Fitting a nanobody to a charged helical surface of cytidylate kinase

The site on this archaeal cytidylate kinase posed a problem of mixed chemistry. Its helices present a few nonpolar side chains among many acidic and basic ones, so a binder has to cover the hydrophobic surface without stripping water from charges that it cannot pair. Here a script made substitutions in a nanobody (VHH), and each variant was built on, and compared with, the best design so far. The structures were predicted and every binding outcome was inferred from them; nothing was measured.

Target sequence: MKITISGPPGSGTTTVAKIVAEKLGLKLISAGDVFRQLAAKKGMTVEEFSQYAEENPEIDRLIDQTQKEMAEKEKNVVVEGRLSGWFVKNADLKVWIFADPEVRYSRIAKREGKDLTVVRQETRLREEFEKRRYWKFYSIDIDNWTIYDLIINSGSFDAEGVVEIILKAVEVKKIKVDQK

Starting nanobody: DVQLVESGGGLVQPGGSLRLSCAASGRTFSTLSMGWFRQAPGKEREFVVAIDWDGITVDAVSLEGRFTISRDNAKNTVYLQINSLRPEDTAVYYCASKRGRYGGGGFLPSSMDYWGQGTLVTVSS

A model of the two together, with the target as the first chain:
């Protein structure tokens, strides 16, 4: 069973992905897990690797490739990441979780203890740069939602509700844990 | 350890064009993301346009595409092309840089690591 969970910043994907993986007994691959694994492979702390990545543009592409490779090795996995629905082509369920931009900015501002005006500008610029990078390097239009089986507005449902919808979709599609 | 020096400011007529330059030194230019900001009299410093180390550009939506950034890594230089100049474009224009990618705090004035001294652009009314 392979599930991808993706969404823009502040849509709640990380929390939802953790709970879905836990309830289904699946391994979770997150962007943070990929970063920690790469740091370990380089013999660096996460802090040292973060500094290294700031000076080495190719690390962004290495992160994307490593997530793809990690997901390919697992039969029973939740892959959480912006591009996971595009990279994990054989996923049984592809989920996009979004919320209204102002809802997302408010969540980020509260979580990070930052001013909302600052977060709004930072997040808009980040999303625009990421969208253009995905197009330039992968020919991916991140705004093309046609690849997803399920699209959920996390402004309309709490995290538990989003998880319940995903679990019900797994049941309705008769998706099974892959026997090893 | 990055030094930024802007040049090319001056007095221009409405509807004219101007090209600003920003020469960078001190750190490997190819690892910097670069941006242009401006500050009109009595206003806060505002984002104009940025270019990251992969050449991806983003501009302020309100500027209607009149501002174009480019970089020449061989000359360690960033350019700002300003077209269809208007009196409200009168400001001190600043070159700024940050280490790493756009995703590390965006291109707000507070997120920039290095600043130039600024160059004045005056558009006559």
């Amino acid at each position: 069973m392979k599930i991808t969970i993706s969404g823009p910043p502040g849509s709640g994907t990380t929390t939802v992905a953790k709970i879905v993986a836990e309830k289904l007994g699946l391994k979770l691959i997150s962007a943070g897990d990929v970063f920690r694994q790469l740091a370990a492979k380089k013999g660096m702390t996460v802090e040292e690797f973060s500094q290294y990545a700031e000076e080495n543009p190719e690390i962004d592409r290495l992160i994307d490739q490593t997530q793809k490779e990690m997901a390919e090795k697992e039969k029973n996995v939740v892959v959480e990441g912006r591009l996971s629905g595009w990279f994990v082509k054989n996923a049984d369920l592809k989920v996009w979780i979004f919320a209204d931009p102002e809802v997302r900015y408010s969540r980020i501002a509260k979580r990070e203890g930052k001013d909302l005006t600052v977060v709004r500008q930072e997040t808009r610029l980040r999303e625009e740069f990421e969208k253009r990078r995905y197009w330039k390097f992968y020919s991916i239009d991140i705004d093309n939602w046609t690849i997803y089986d399920l699209i959920i507005n996390s402004g309309s449902f709490d995290a538990e509700g989003v998880v319940e919808i995903i679990l019900k979709a797994v049941e309705v599609k008769k998706i099974k844990v892959d026997q090893k | 350890d990055v030094q930024l020096v802007e040049s090319g400011g001056g007095l221009v007529q409405p509807g004219g064009s101007l090209r600003l330059s920003c020469a960078a030194s001190g750190r490997t230019f190819s690892t910097l993301s670069m941006g242009w900001f401006r500050q009109a009299p009595g206003k806060e410093r505002e984002f104009v346009v940025a270019i990251d180390w992969d050449g991806i550009t983003v501009d302020a939506v309100s500027l209607e595409g009149r501002f174009t950034i480019s970089r020449d890594n061989a000359k360690n230089t960033v350019y700002l092309q300003i077209n269809s100049l208007r009196p409200e474009d009168t400001a001190v224009y600043y070159c700024a840089s940050k280490r790493g990618r756009y995703g590390g705090g965006g291109f707000l004035p507070s997120s920039m690591d290095y600043w130039g001294q600024g160059t004045l652009v005056t558009v006559s009314s």

Residues are numbered sequentially along each chain, not by an antibody scheme. In the starting model, the nanobody's Phe47, Ile56, Val58, Tyr102 and Phe107 gathered around target Leu125 and Phe129. Its Arg27 and Arg101 formed salt bridges with target Glu55 and Asp60, respectively.

1. W53L replaced a CDR2 tryptophan that lay against target Glu54, Glu55, Asn56 and Pro57. The modelled interaction got stronger, and the substitution was kept. Leu53 touched only Glu55 and Pro57, but binder Asp54 now reached target Pro57, binder Ile56 met target Arg133, and binder Arg101 formed a backbone-to-backbone hydrogen bond with target Glu54. The smaller side chain may have let the loops settle closer.

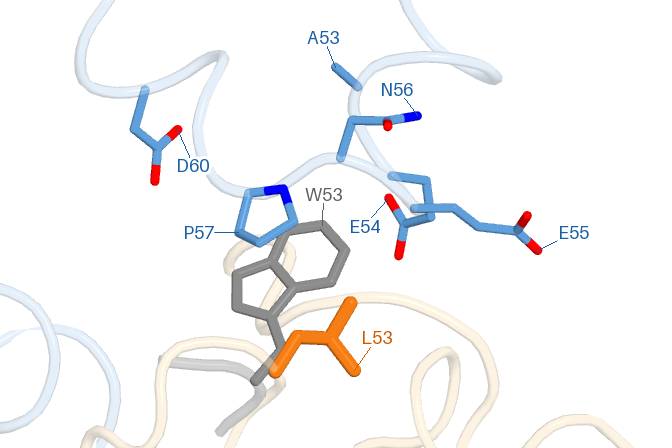
W53L, with the old side chain in gray, the new one in orange and target residues, including Glu54, Glu55 and Pro57, in blue. Each close-up shows one of several predicted models, with close polar atoms joined by dashes; only those that persist from model to model count as bonds in the text.

2. L53F/G103R/L108P altered Leu53, which rested on target Glu55 and Pro57, and two CDR3 residues: Gly103, without a steady contact, and Leu108, against target Val118, Gln121 and Glu122. The modelled interaction became much weaker, and the variant was dropped. No reliable binding arrangement emerged. Proline might have distorted CDR3, but the three effects could not be separated.

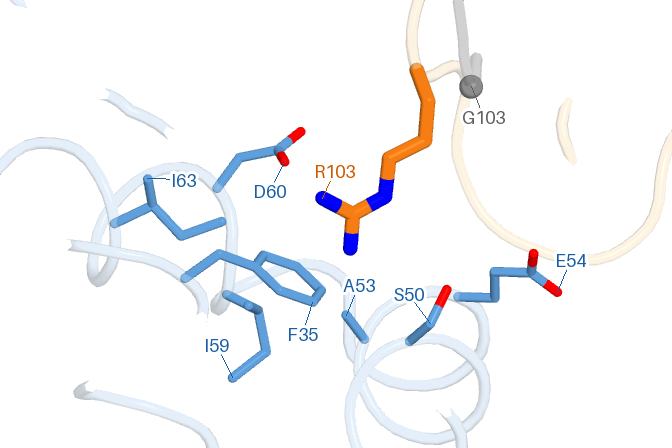
G103R, shown with target residues including Ala53, Glu54 and Asp60.

3. In V58L/G100P, the replaced valine had sat against target Leu125, Glu128 and Phe129, while the glycine had grazed Glu54 and Glu55. A far weaker modelled interaction followed, and neither substitution was kept. The nanobody could not be placed with confidence. Proline forbids many backbone conformations open to glycine, which offers a possible, unproven cause.

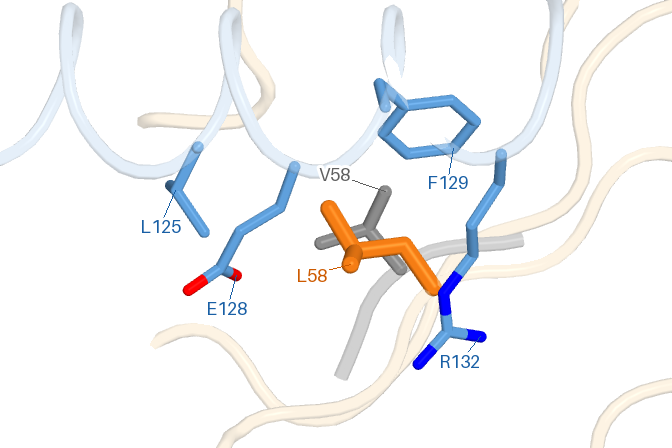
V58L beside target Leu125, Glu128, Phe129 and Arg132.

4. L53W/V58L restored tryptophan where leucine had touched target Glu55 and Pro57, and again enlarged the valine facing Leu125, Glu128 and Phe129. This weakened the modelled interaction and was not carried forward. Leu58 kept the valine's partners and Trp53 added target Glu54, but binder Asp54 left Pro57 and binder Arg101 lost its backbone hydrogen bond. That reversal of gains from variant 1 suggested the tryptophan was responsible, although Leu58 may have contributed.

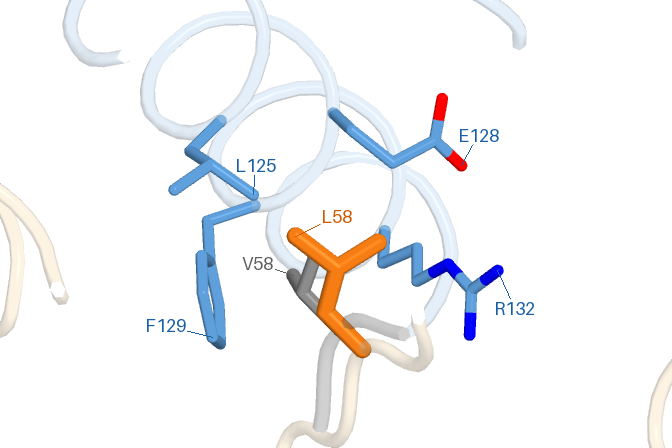
V58L and the surrounding target residues Leu125, Glu128, Phe129 and Arg132.

5. L53K put a positive charge in place of the leucine lying on target Glu55 and Pro57. The modelled interaction got much weaker, so leucine stayed. Despite the nearby target glutamates, the prediction gave no dependable complex. The position probably needed nonpolar packing against Pro57 more than it needed a complementary charge.

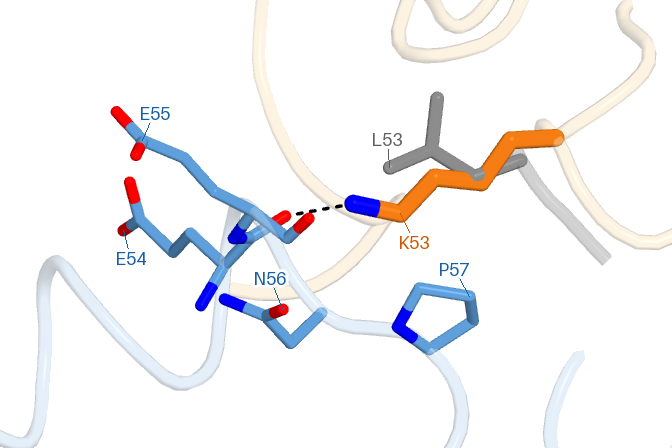
L53K with target Glu54, Glu55, Asn56 and Pro57.

6. R101H/G103R exchanged two CDR3 residues. Arg101 had touched target Glu54 and Pro57 and paired with Asp60, while lying near the like charge of Arg133; Gly103 had no regular partner. The modelled interaction strengthened, making this the best design so far. His101 preserved the packing and the backbone bond to Glu54, and added a hydrogen bond to the backbone of target Ala53. Arg103 lay against Ala53 and Glu54 and took over the Asp60 salt bridge. Together, the substitutions apparently retained the ion pair while easing repulsion from Arg133.

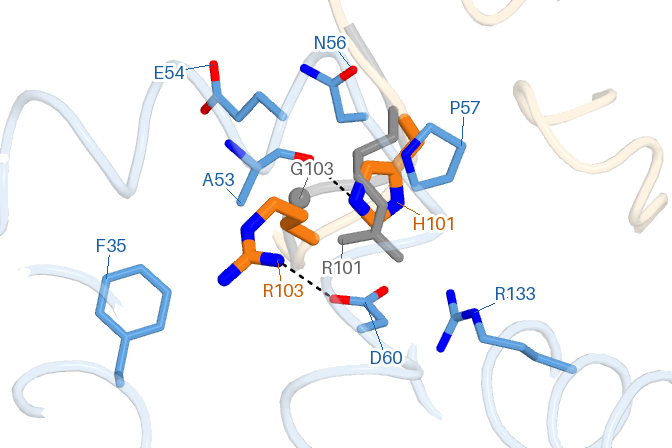
R101H/G103R among target residues including Ala53, Glu54, Pro57, Asp60 and Arg133.

7. D59K/R103S/F107L replaced Asp59, which brushed target Arg132, Arg103, which met target Ala53, Glu54 and Asp60, and Phe107, which leaned on target Phe129. The result was a weaker modelled interaction, and the variant was set aside. Lys59 found no steady partner, Ser103 only skimmed Glu54, and binder His101 lost its packing there, while Leu107 touched both Leu125 and Phe129. Loss of the Asp60 salt bridge was a plausible cause, though it was not isolated.

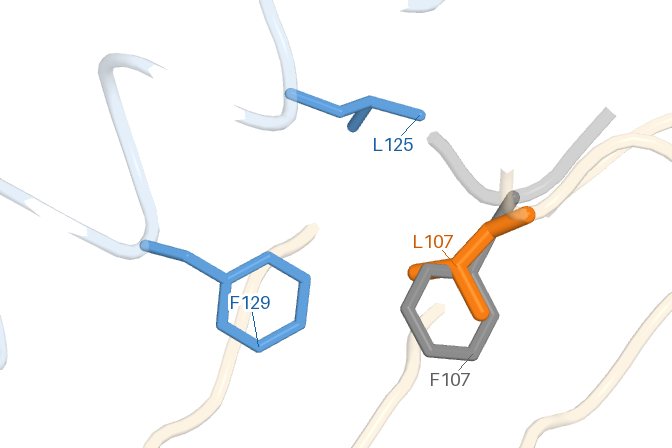
F107L next to target Leu125 and Phe129.

8. S110K lengthened a CDR3 serine that made no consistent target contact. The modelled interaction was essentially unchanged, and serine was retained. Lys110 reached target Val118, but this extra contact seemed to be worth little by itself.

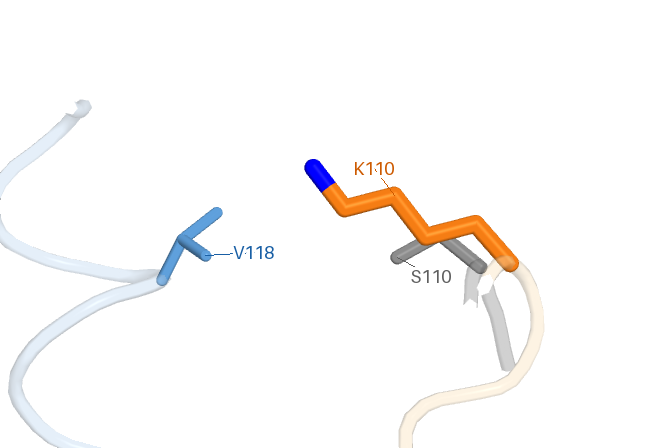
S110K with target Val118.

9. A50L/L53Y/L108I changed Ala50, in slight contact with target Phe129, Leu53, then resting on Pro57, and Leu108, against Val118, Gln121 and Glu122. The modelled interaction weakened, and none was kept. Tyr53 still met Pro57, but Leu50 had no steady contact and Ile108 merely grazed Glu122. Binder Phe107 gained target Leu125, whereas binder Asp54 lost its contact with Pro57 and a salt bridge to target Arg61, and His101 lost its packing on target Glu54. Altered side-chain shapes may have shifted the loops, with no single substitution clearly responsible.

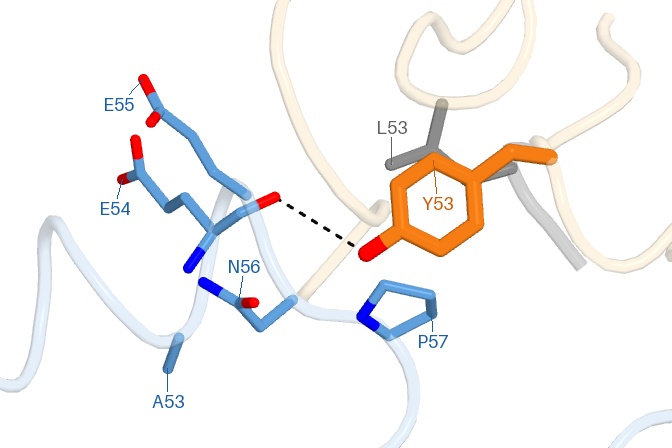
L53Y beside the target segment from Ala53 to Pro57.

10. Y102R removed a CDR3 tyrosine that lay against target Leu125, Arg126 and Phe129 and hydrogen-bonded to the Arg126 backbone. The modelled interaction got stronger, and arginine was carried forward. Arg102 made only glancing contact with target Glu54, Phe129 and Arg133, and binder Asp54 came near the like charge of target Asp60. These contacts did not explain the gain.

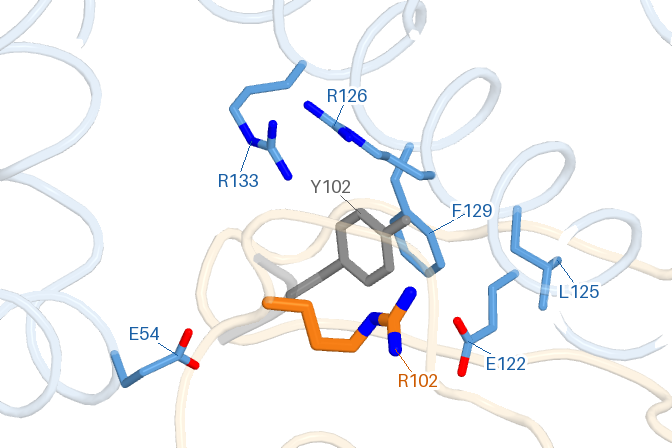
Y102R with target residues including Leu125, Arg126, Phe129 and Arg133.

11. T57S/S110K/S111D replaced a CDR2 threonine with a backbone hydrogen bond to target Arg132, and two CDR3 serines without steady contacts. With a stronger modelled interaction, this became the best design so far. Ser57 kept the hydrogen bond, and Lys110 touched target Val118 and formed a salt bridge with Glu122, although Asp111 brought a like charge near that glutamate. The salt bridge may have helped, but S110K alone had been neutral in an earlier background, so lysine could not take sole credit.

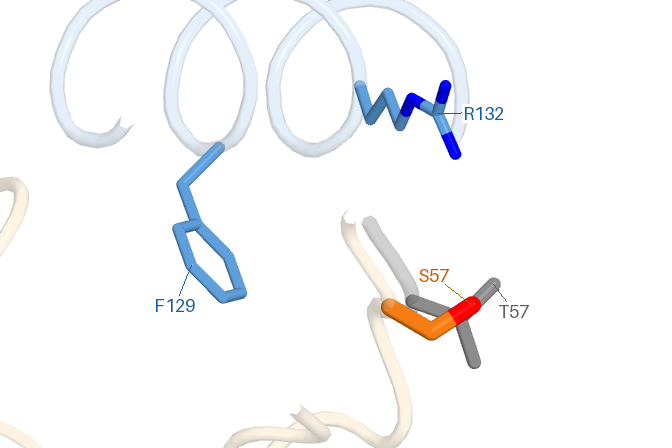
T57S near target Phe129 and Arg132.

12. D113E added a methylene group to a CDR3 aspartate that had no stable contact with the target. The modelled interaction stayed about the same, and the substitution was not adopted. Glu113 likewise found no partner, consistent with a position outside the interface, although binder Leu108 lost contact with target Val118.

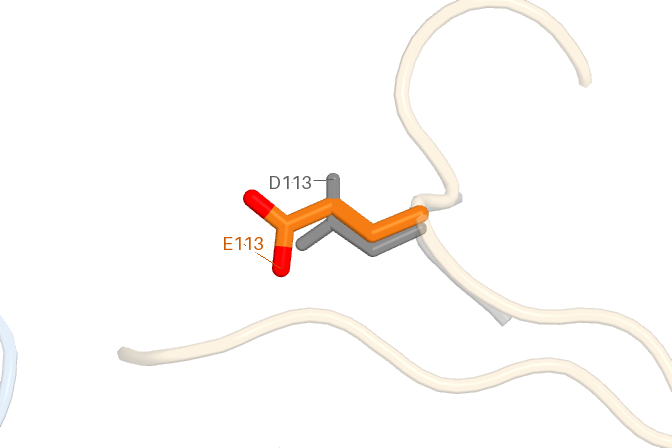
D113E, with no target residue close enough to be drawn.

13. R102N/D111Q substituted neutral amides for Arg102, by then only brushing target Glu54, and Asp111, near the like charge of target Glu122. The modelled interaction grew stronger, and both were kept. Asn102 remained marginal, while Gln111 hydrogen-bonded to Glu122. Binder Asp52 gained a salt bridge to target Arg133, and binder Thr31 and Val61 reached target Glu55 and Arg124, respectively. In exchange, His101 lost its packing on Glu54 and a hydrogen bond to Asp60, and Leu108 left Glu122. Replacing repulsion with a hydrogen bond probably helped, though neither substitution was tested alone.

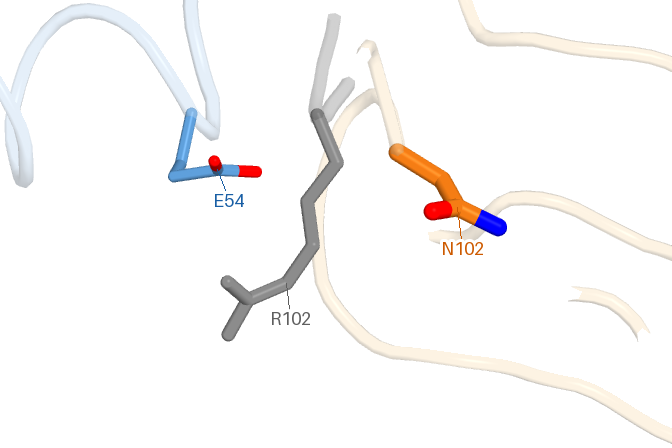
R102N with target Glu54.

14. D54N/G105A neutralized a CDR2 aspartate and added a methyl group in CDR3. Asp54 had touched target Pro57 and Phe137, paired with Arg61 close to Asp60, and made a backbone hydrogen bond to Lys136. Gly105 had skimmed target Gln121, Glu122, Leu125 and Arg126. The modelled interaction was far weaker, and the variant was discarded. Asn54 retained only Lys136 and Phe137, and Ala105 had no steady contact. Binder His101 regained its bond to Asp60, but binder Asp52 lost its pairing with Arg133. The lost salt bridges could account for the decline, as could a need for glycine's flexibility at position 105.

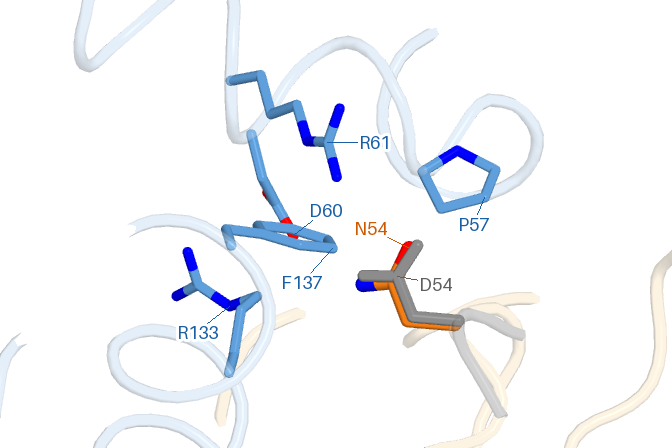
D54N among target Pro57, Asp60, Arg61, Arg133 and Phe137.

15. A50D introduced a carboxylate where alanine had lightly touched target Phe129. The modelled interaction weakened sharply, so alanine remained. Asp50 made no steady target contact. Binder His101 gained contacts with target Glu54, Asp60 and Phe129, but binder Thr31 left Glu55, Ile56 left Arg132, and Asp52 lost its salt bridge to Arg133. An unpaired charge beside the hydrophobic patch may have disturbed the neighboring loops.

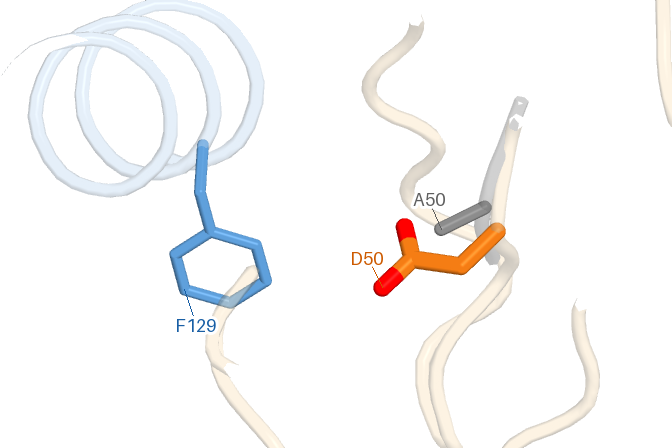
A50D beside target Phe129.

The best design overall was variant 13, which differed from the start by W53L/T57S/R101H/Y102N/G103R/S110K/S111Q. Its modelled interaction was far stronger than that of the starting nanobody, and its interface was predicted with confidence.

Final nanobody: DVQLVESGGGLVQPGGSLRLSCAASGRTFSTLSMGWFRQAPGKEREFVVAIDLDGISVDAVSLEGRFTISRDNAKNTVYLQINSLRPEDTAVYYCASKRGHNRGGGFLPKQMDYWGQGTLVTVSS

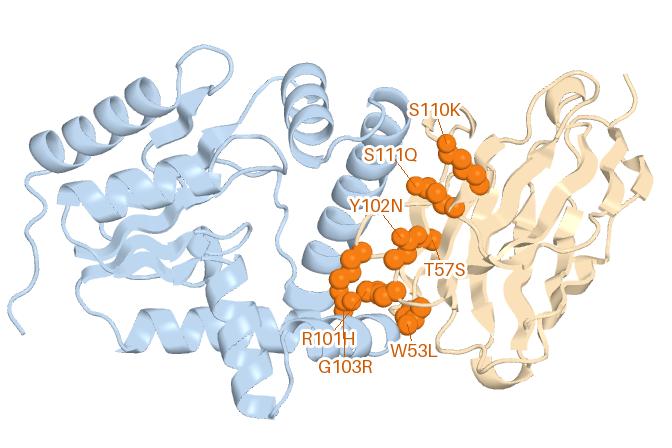
The final complex, with the target in pale blue, the binder in pale orange and the side chains that differ from the start as orange spheres.

For this target, the predictions favored a nonpolar center bordered by well-placed polar groups. Binder Phe47, Ile56, Val58 and Phe107 covered target Leu125 and Phe129, while Leu108 lay on Val118 and Gln121. Against target Pro57, leucine at binder position 53 was preferred to tryptophan or lysine. Around this center, binder Asp52, Asp54 and Arg103 paired with target Arg133, Arg61 and Asp60, respectively, and binder Ser57, His101 and Gln111 hydrogen-bonded to target Arg132, Glu54 and Glu122. Position 102 did not need an aromatic ring.

The predictions most clearly disfavored lysine at binder position 53 and aspartate at 50. Less certainly, because the substitutions came in combinations, they argued against proline at 100 or 108 and against removing the charge of Asp54 or Arg103. Overall, they favored charges that could reach a specific partner, and neutral side chains at 101 and 111, where a charge had faced one of the same sign.